# Designing a nanobody against NifZ

A phenylalanine beside an aspartate marks a binding site on the nitrogen fixation protein NifZ from Rhodanobacteraceae, and three side chains of the starting nanobody gather around it. Every structure and outcome here is a computed prediction, and no binding has been measured.

The target sequence: MSGSPIKARLIAEIPVERVDFASGEGAAWPVIGDIVELDQGFTGPNGQPMGMVVCFNDDRSVRWAADVLDSEIELLS

The starting nanobody: QVQLQESGGGLVQAGGSLRLSCAASGSISSIRLMGWYRQAPGKQREFVAISMGFTTSEAGSVKGRFTISRDNAKNTVYLQMNSLEPEDTAVYYCNVQHGRNEYWGQGTQVTVSA

Predicted complex (target, then binder):
């Protein structure tokens, strides 16, 4: 079993080119304050630490997914 | 664009198992979000499962019974359905999510008899 998901809060806007998917218009787009789960970490093209995060709808389908910098999220404990 | 080809549906008795497959092809070179939805007669289409980078997400109603997996080399996602119940009867649709778009397969019928 995987451990508990790592949760974070989005604290900065994400450039459109780093949003991999957002369902529909408006309300699905990433919003500062959204609670996300970290899927994986990786090293970005300029050597910076980054991670893929996913924001889920209540039914556990994906609302949006994006690659973020560490500075764009605040980890939740 | 993305073309999706589903297979593996059919008739099965309650308690049985089926495995669905969906192969993706087309102009999108990197597909990260592949999954399954279903629609029973007279009901709205509902989320079943999705495969993401290293993890998956499943609807609560199927968690523990259905397992999603993928073969990235083949751009193929699988749905292993165990402990099937009559309430799982539906048309199952493959789904790819990319950008502002969702791509859908034609659907494959799964029928679970009592």

Numbering runs sequentially along each chain rather than by an antibody scheme. All replacements are in the binder, whose recognition loops are CDR1, CDR2 and CDR3. Each variant is built on, and compared with, the best design so far.

1. Should glutamine in place of His98, a CDR3 residue that grazes the target's Asp20 and Phe21, weaken binding? Yes, the prediction is worse than for the starting design. No reliable pose emerges, so contacts cannot tell us why.

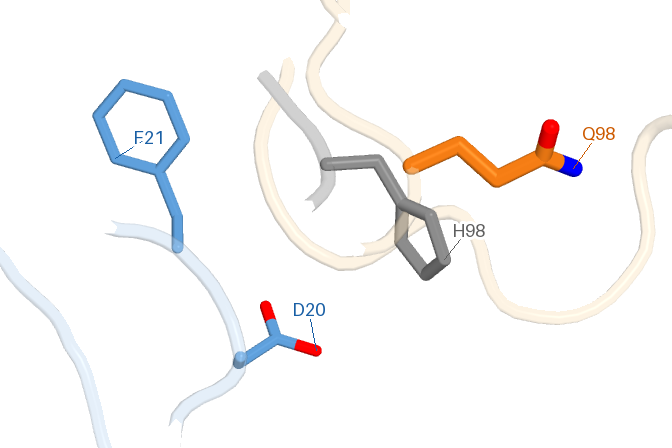
Glutamine (orange) in place of His98 (gray), overlaid on the earlier pose, with the target's Asp20 and Phe21 in blue. In every panel, a dashed line is a polar contact in that particular model; only those that persist from model to model count as bonds in the text.

2. In CDR2, Ser57 rests against the target's Phe56 and hydrogen-bonds to its Arg60 backbone. What does valine in place of Ser57 do? Predicted affinity holds steady, and serine stays. Valine meets the target's Pro5, while the binder's Tyr37 takes up a bond to that same backbone, which may compensate.

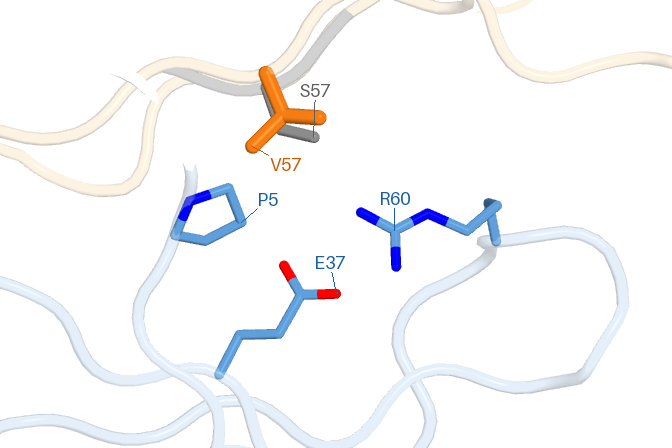
Valine in place of Ser57, overlaid in the new pose, with the target's Pro5, Glu37 and Arg60.

3. Is there a penalty for proline in place of Ser57, which removes the same hydroxyl? None is predicted, and no bonus either, so serine again stays. Proline only skims the target, but the binder's Tyr37 once more bonds to the target's Arg60 backbone, suggesting the same compensation.

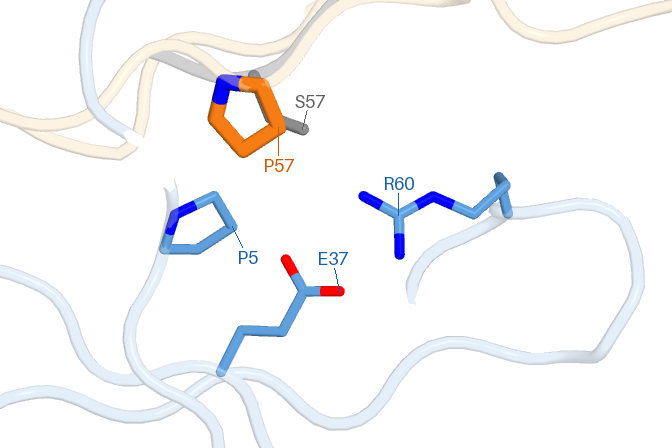
Proline in place of Ser57, overlaid in the new pose, with the target's Pro5, Glu37 and Arg60.

4. Phe54 in CDR2 touches the target's Gln40 and bonds through its backbone to the target's Asp39, while His98 makes only glancing contact. Are valine in place of Phe54 and lysine in place of His98 an upgrade? Yes, a predicted upgrade, and both are carried forward. Valine keeps the old contacts and also leans on that aspartate, while lysine forms a salt bridge with the target's Asp20. The charge pair is a plausible cause, but neither replacement is tested alone.

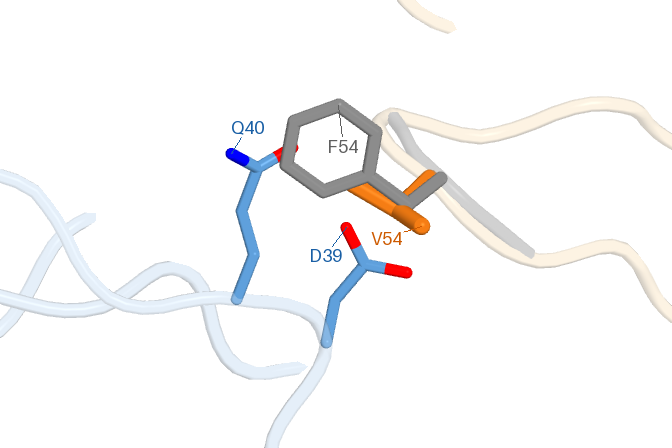
Valine in place of Phe54, with the target's Asp39 and Gln40.

5. Should we expect weaker binding with glutamine in place of Glu102, a CDR3 residue lying against the target's Phe21? Yes, it is predicted to be weaker. Glutamine keeps that contact, and although the binder's Phe47 leaves the target's Asp59, the cause is unclear.

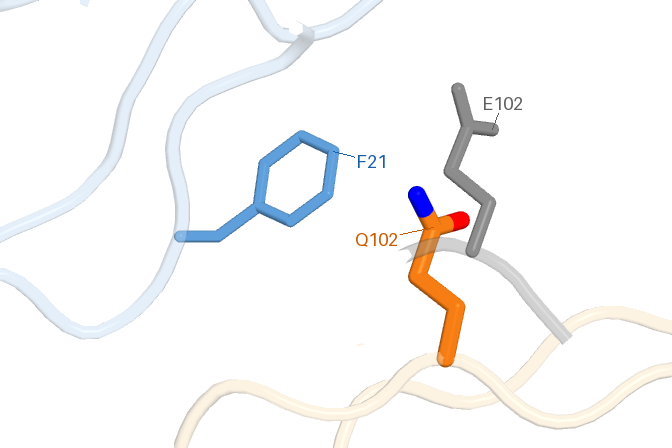
Glutamine in place of Glu102, with the target's Phe21.

6. What happens with glycine in place of Ser57, the partner of the target's Phe56 and Arg60? Predicted affinity falls sharply, and the pose becomes uncertain. Since valine and proline are tolerated in the starting design, glycine may leave this stretch too flexible.

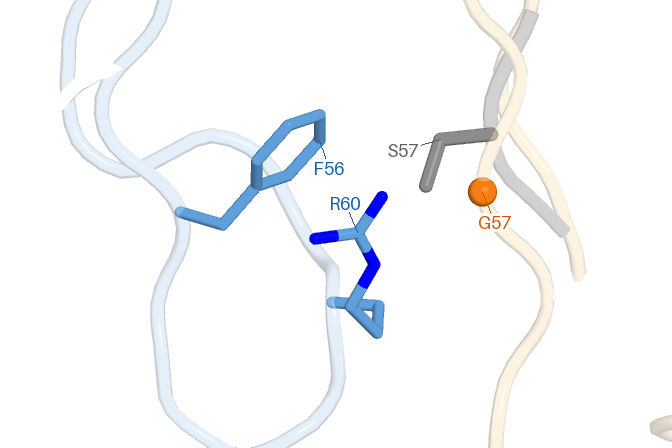
Glycine in place of Ser57, with the target's Phe56 and Arg60.

7. Gly53 in CDR2 brushes the target's Asp39, Gln40 and Met52. Does lysine in place of Gly53 carry a penalty? Yes, a large predicted one. Lysine presses against the target's Met52, the pose shifts, and the binder's Lys98 loses its salt bridge. A long, charged side chain probably fits poorly here.

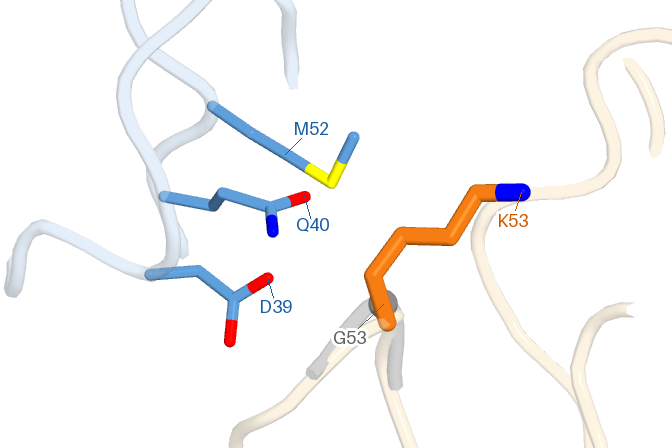
Lysine in place of Gly53, with the target's Asp39, Gln40 and Met52.

8. Gly99 in CDR3 hydrogen-bonds, backbone to backbone, with the target's Asp20 and Ala22. Is tyrosine in place of Gly99 an upgrade? No, it is a predicted downgrade. The binder shifts, setting tyrosine against a different target patch that includes Phe42, Pro45 and Met50. The ring seems too bulky for the close backbone pairing.

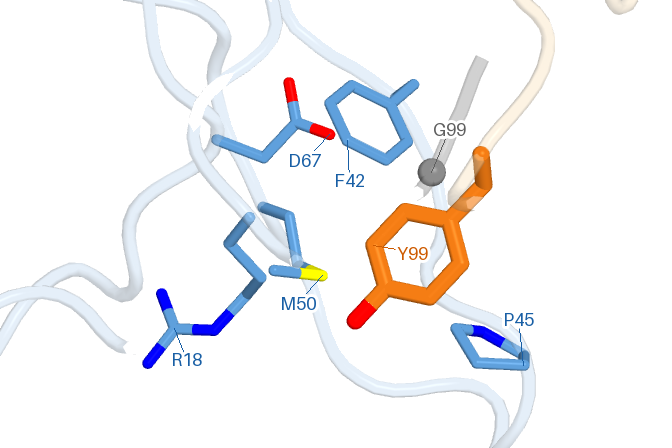
Tyrosine in place of Gly99, overlaid in the new pose, with the target's Arg18, Phe42, Pro45, Met50 and Asp67.

9. Should isoleucine in place of Leu33, the CDR1 contact with the target's Phe21, make binding worse? Yes, far worse in the prediction. Isoleucine meets the target's Val62 instead. The two side chains are the same size, so where they branch probably matters.

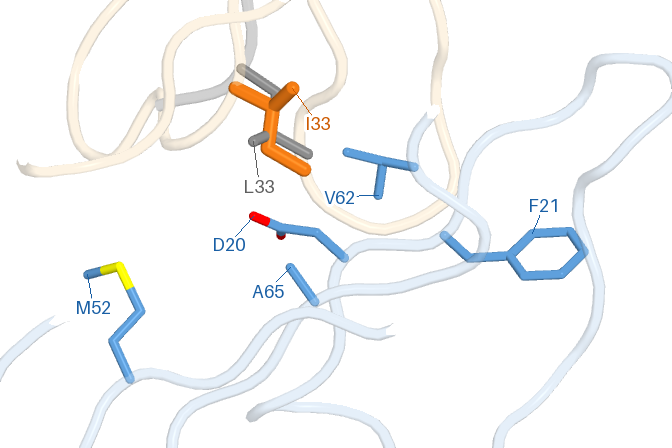
Isoleucine in place of Leu33, with the target's Asp20, Phe21, Met52, Val62 and Ala65.

10. Arg100 in CDR3 lies against the target's Trp29 and bonds to its Gly24 backbone. How does glycine in place of Arg100 change affinity? Predicted affinity drops steeply, with no dependable pose. Lost contacts or a looser loop, now with consecutive glycines, could be responsible.

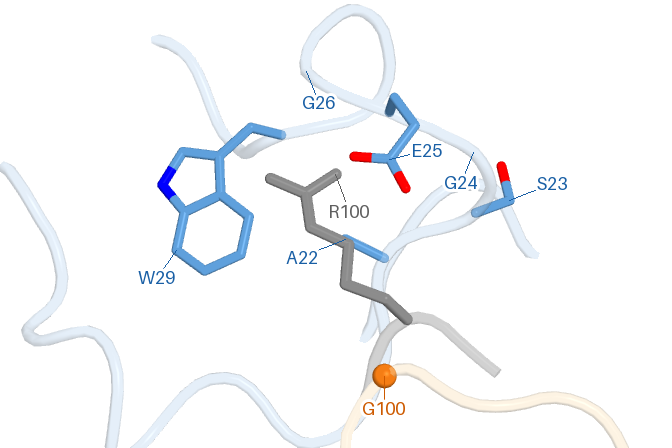
Glycine in place of Arg100, overlaid on the earlier pose, with the target's Ala22 through Gly26 and Trp29.

11. Ala59 in CDR2 just reaches the target's Asp59, and Lys98 pairs with the target's Asp20. Is there a cost to isoleucine in place of Ala59 together with histidine in place of Lys98? Yes, a heavy predicted cost, and no trustworthy pose. Losing the salt bridge may contribute, but so may the added bulk of isoleucine.

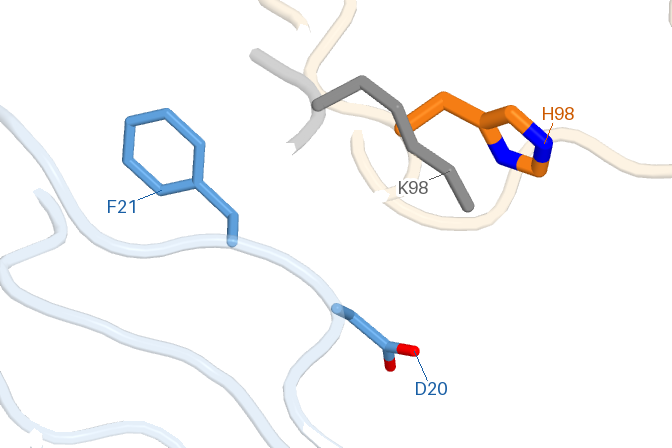
Histidine in place of Lys98, with the target's Asp20 and Phe21.

12. Gln97 in CDR3 touches the target's Phe21, beside the binder's salt-bridging lysine. Do leucine in place of Gln97 and glutamine in place of Lys98 make an upgrade? No, a large predicted downgrade. Leucine contacts the target's Phe21 and Val62, but glutamine finds no steady partner, and the shifted binder loses the Leu33 contact. Either replacement could be responsible.

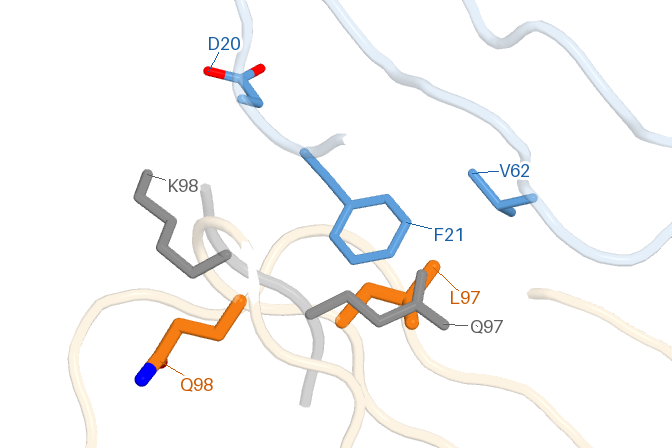
Leucine in place of Gln97 and glutamine in place of Lys98, with the target's Asp20, Phe21 and Val62.

13. Thr55 in CDR2 hydrogen-bonds to the target's Asp39 through both backbone and side chain. Should aspartate in place of Thr55 weaken binding? No, it is predicted to bind better, and it is carried forward. The backbone bond survives, and the binder's Lys98 now also nestles against the target's Asp20. Yet the new aspartate sits near the like charge of the target's Asp39, so the contacts do not readily explain the gain.

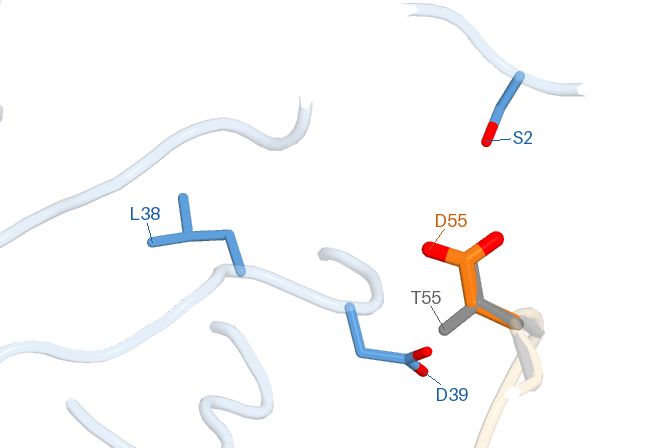
Aspartate in place of Thr55, with the target's Ser2, Leu38 and Asp39.

14. What follows from proline in place of Gly53, whose backbone now bonds to the target's Asp39? Predicted affinity rises, and proline is kept. It cannot donate that hydrogen bond, but its ring fits against the target's Gln40 and Met52. Unlike lysine, it may be compact enough to fill the space, and it probably stiffens the loop.

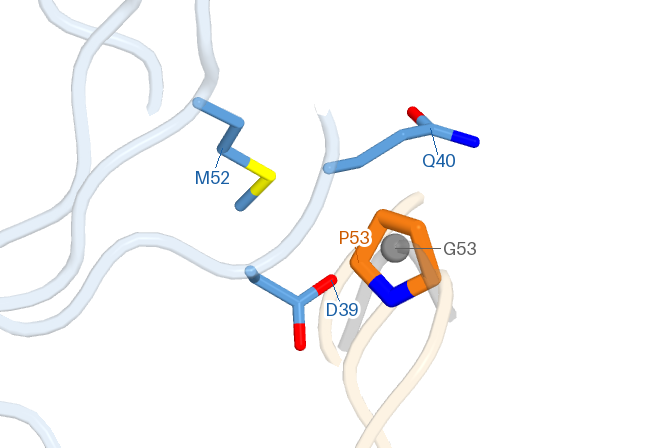
Proline in place of Gly53, with the target's Asp39, Gln40 and Met52.

15. Is there a penalty for phenylalanine in place of Asn101, a CDR3 residue that scarcely meets the target's Phe21? None is predicted, nor any bonus, so asparagine stays. The new ring makes equally faint contact, suggesting a peripheral position.

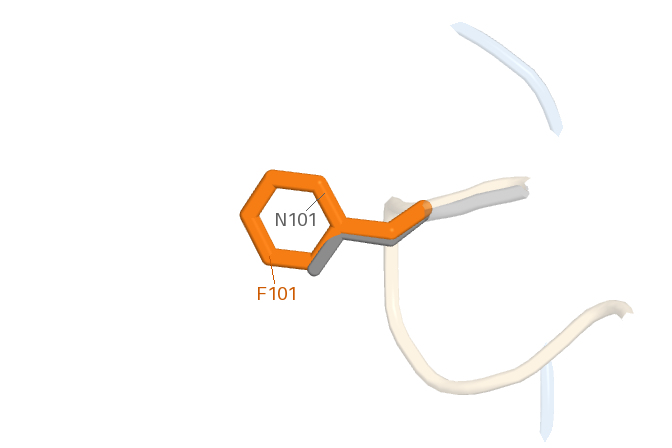
Phenylalanine in place of Asn101, with no target residue close enough to draw.

16. Arg100 still lies against the target's Trp29 and now bonds to its Ala22 backbone. Is isoleucine in place of Arg100 an upgrade? No, it is a predicted sideways move, and arginine stays. Isoleucine only grazes the target's Ala22 and Gly24. Arginine's contacts thus seem dispensable, making flexibility the likelier explanation for the glycine result.

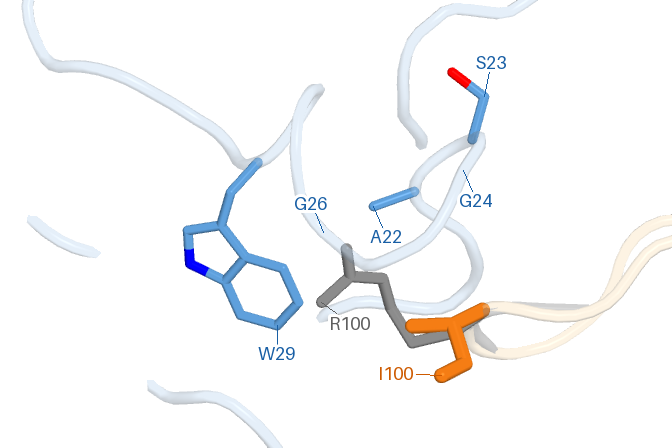
Isoleucine in place of Arg100, with the target's Ala22, Ser23, Gly24, Gly26 and Trp29.

17. The binder's Met52, in CDR2, sits on the target's Val54 and Phe56. Should glutamate in place of Met52 make binding worse? Yes, the prediction is far worse, with no settled pose. Burying a charge against this nonpolar patch is probably costly.

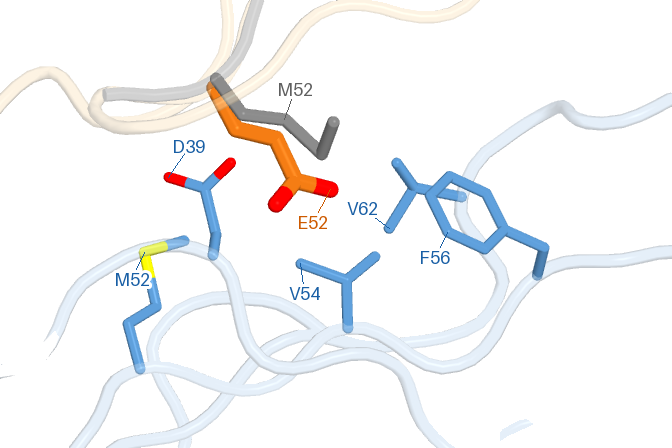
Glutamate in place of the binder's Met52, overlaid on the earlier pose, with the target's Asp39, Met52, Val54, Phe56 and Val62.

18. What comes of aspartate in place of Gly99, the backbone partner of the target's Asp20 and Ala22? Predicted affinity falls. Pairing with the target's Asp20 persists, but the bond to its Ala22 and the binder's Lys98 salt bridge disappear. Neighboring negative charges may repel, and the tyrosine result suggests there is also little room.

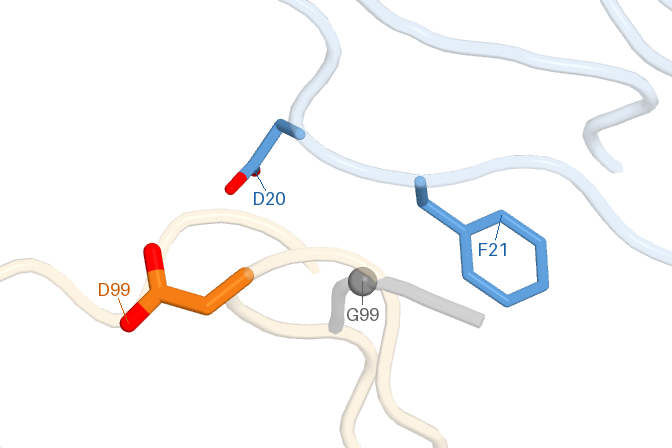
Aspartate in place of Gly99, with the target's Asp20 and Phe21.

19. Does alanine in place of the binder's Val54, which contacts the target's Asp39 and Gln40, cost anything? Neither cost nor gain is predicted, and valine stays. Alanine preserves both contacts and the backbone hydrogen bond, so a small side chain appears sufficient.

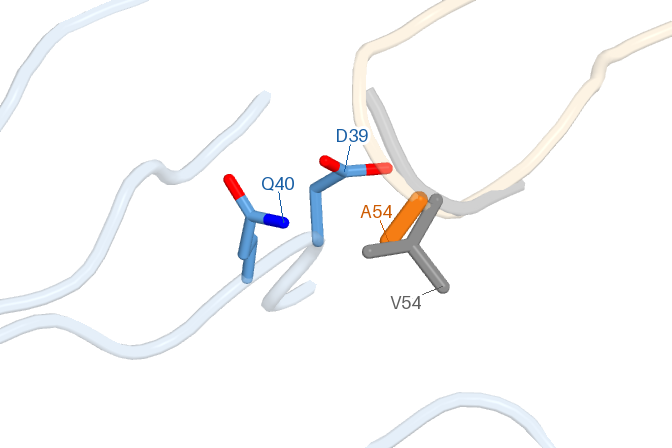
Alanine in place of the binder's Val54, with the target's Asp39 and Gln40.

The best design overall carries Pro53, Val54, Asp55 and Lys98. It is predicted to bind far better than the start, with a confidently modelled interface.

Its sequence: QVQLQESGGGLVQAGGSLRLSCAASGSISSIRLMGWYRQAPGKQREFVAISMPVDTSEAGSVKGRFTISRDNAKNTVYLQMNSLEPEDTAVYYCNVQKGRNEYWGQGTQVTVSA

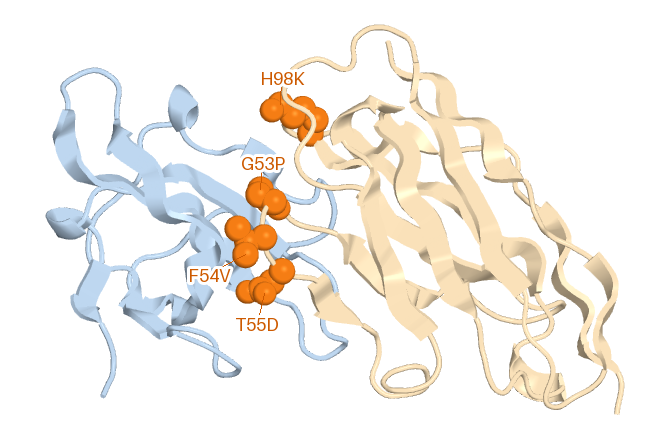
The final complex, with the target pale blue, the binder pale orange and the side chains that differ from the start as orange spheres.

So what does NifZ want from a binder? Around the target's Phe21, the predictions favor the binder's Leu33, Gln97 and Glu102, with even conservative replacements at 33 and 102 faring worse. Nearby acids meet positive side chains: the binder's Arg32 pairs with the target's Asp20 and Asp67, and its Lys98 joins the first of these, though neither contribution is isolated. Glycine at binder position 99 allows close backbone pairing.

In CDR2, the predictions favor nonpolar methionine at 52, compact proline at 53, valine or alanine at 54 and, for unclear reasons, aspartate at 55, with the last two positions offering their backbones to the target's Asp39. Binder positions 57, 100 and 101 allow some variety. The predictions argue against glycine at 57 or 100, a negative charge at 52, a long charged side chain at 53, and a bulky or acidic one at 99.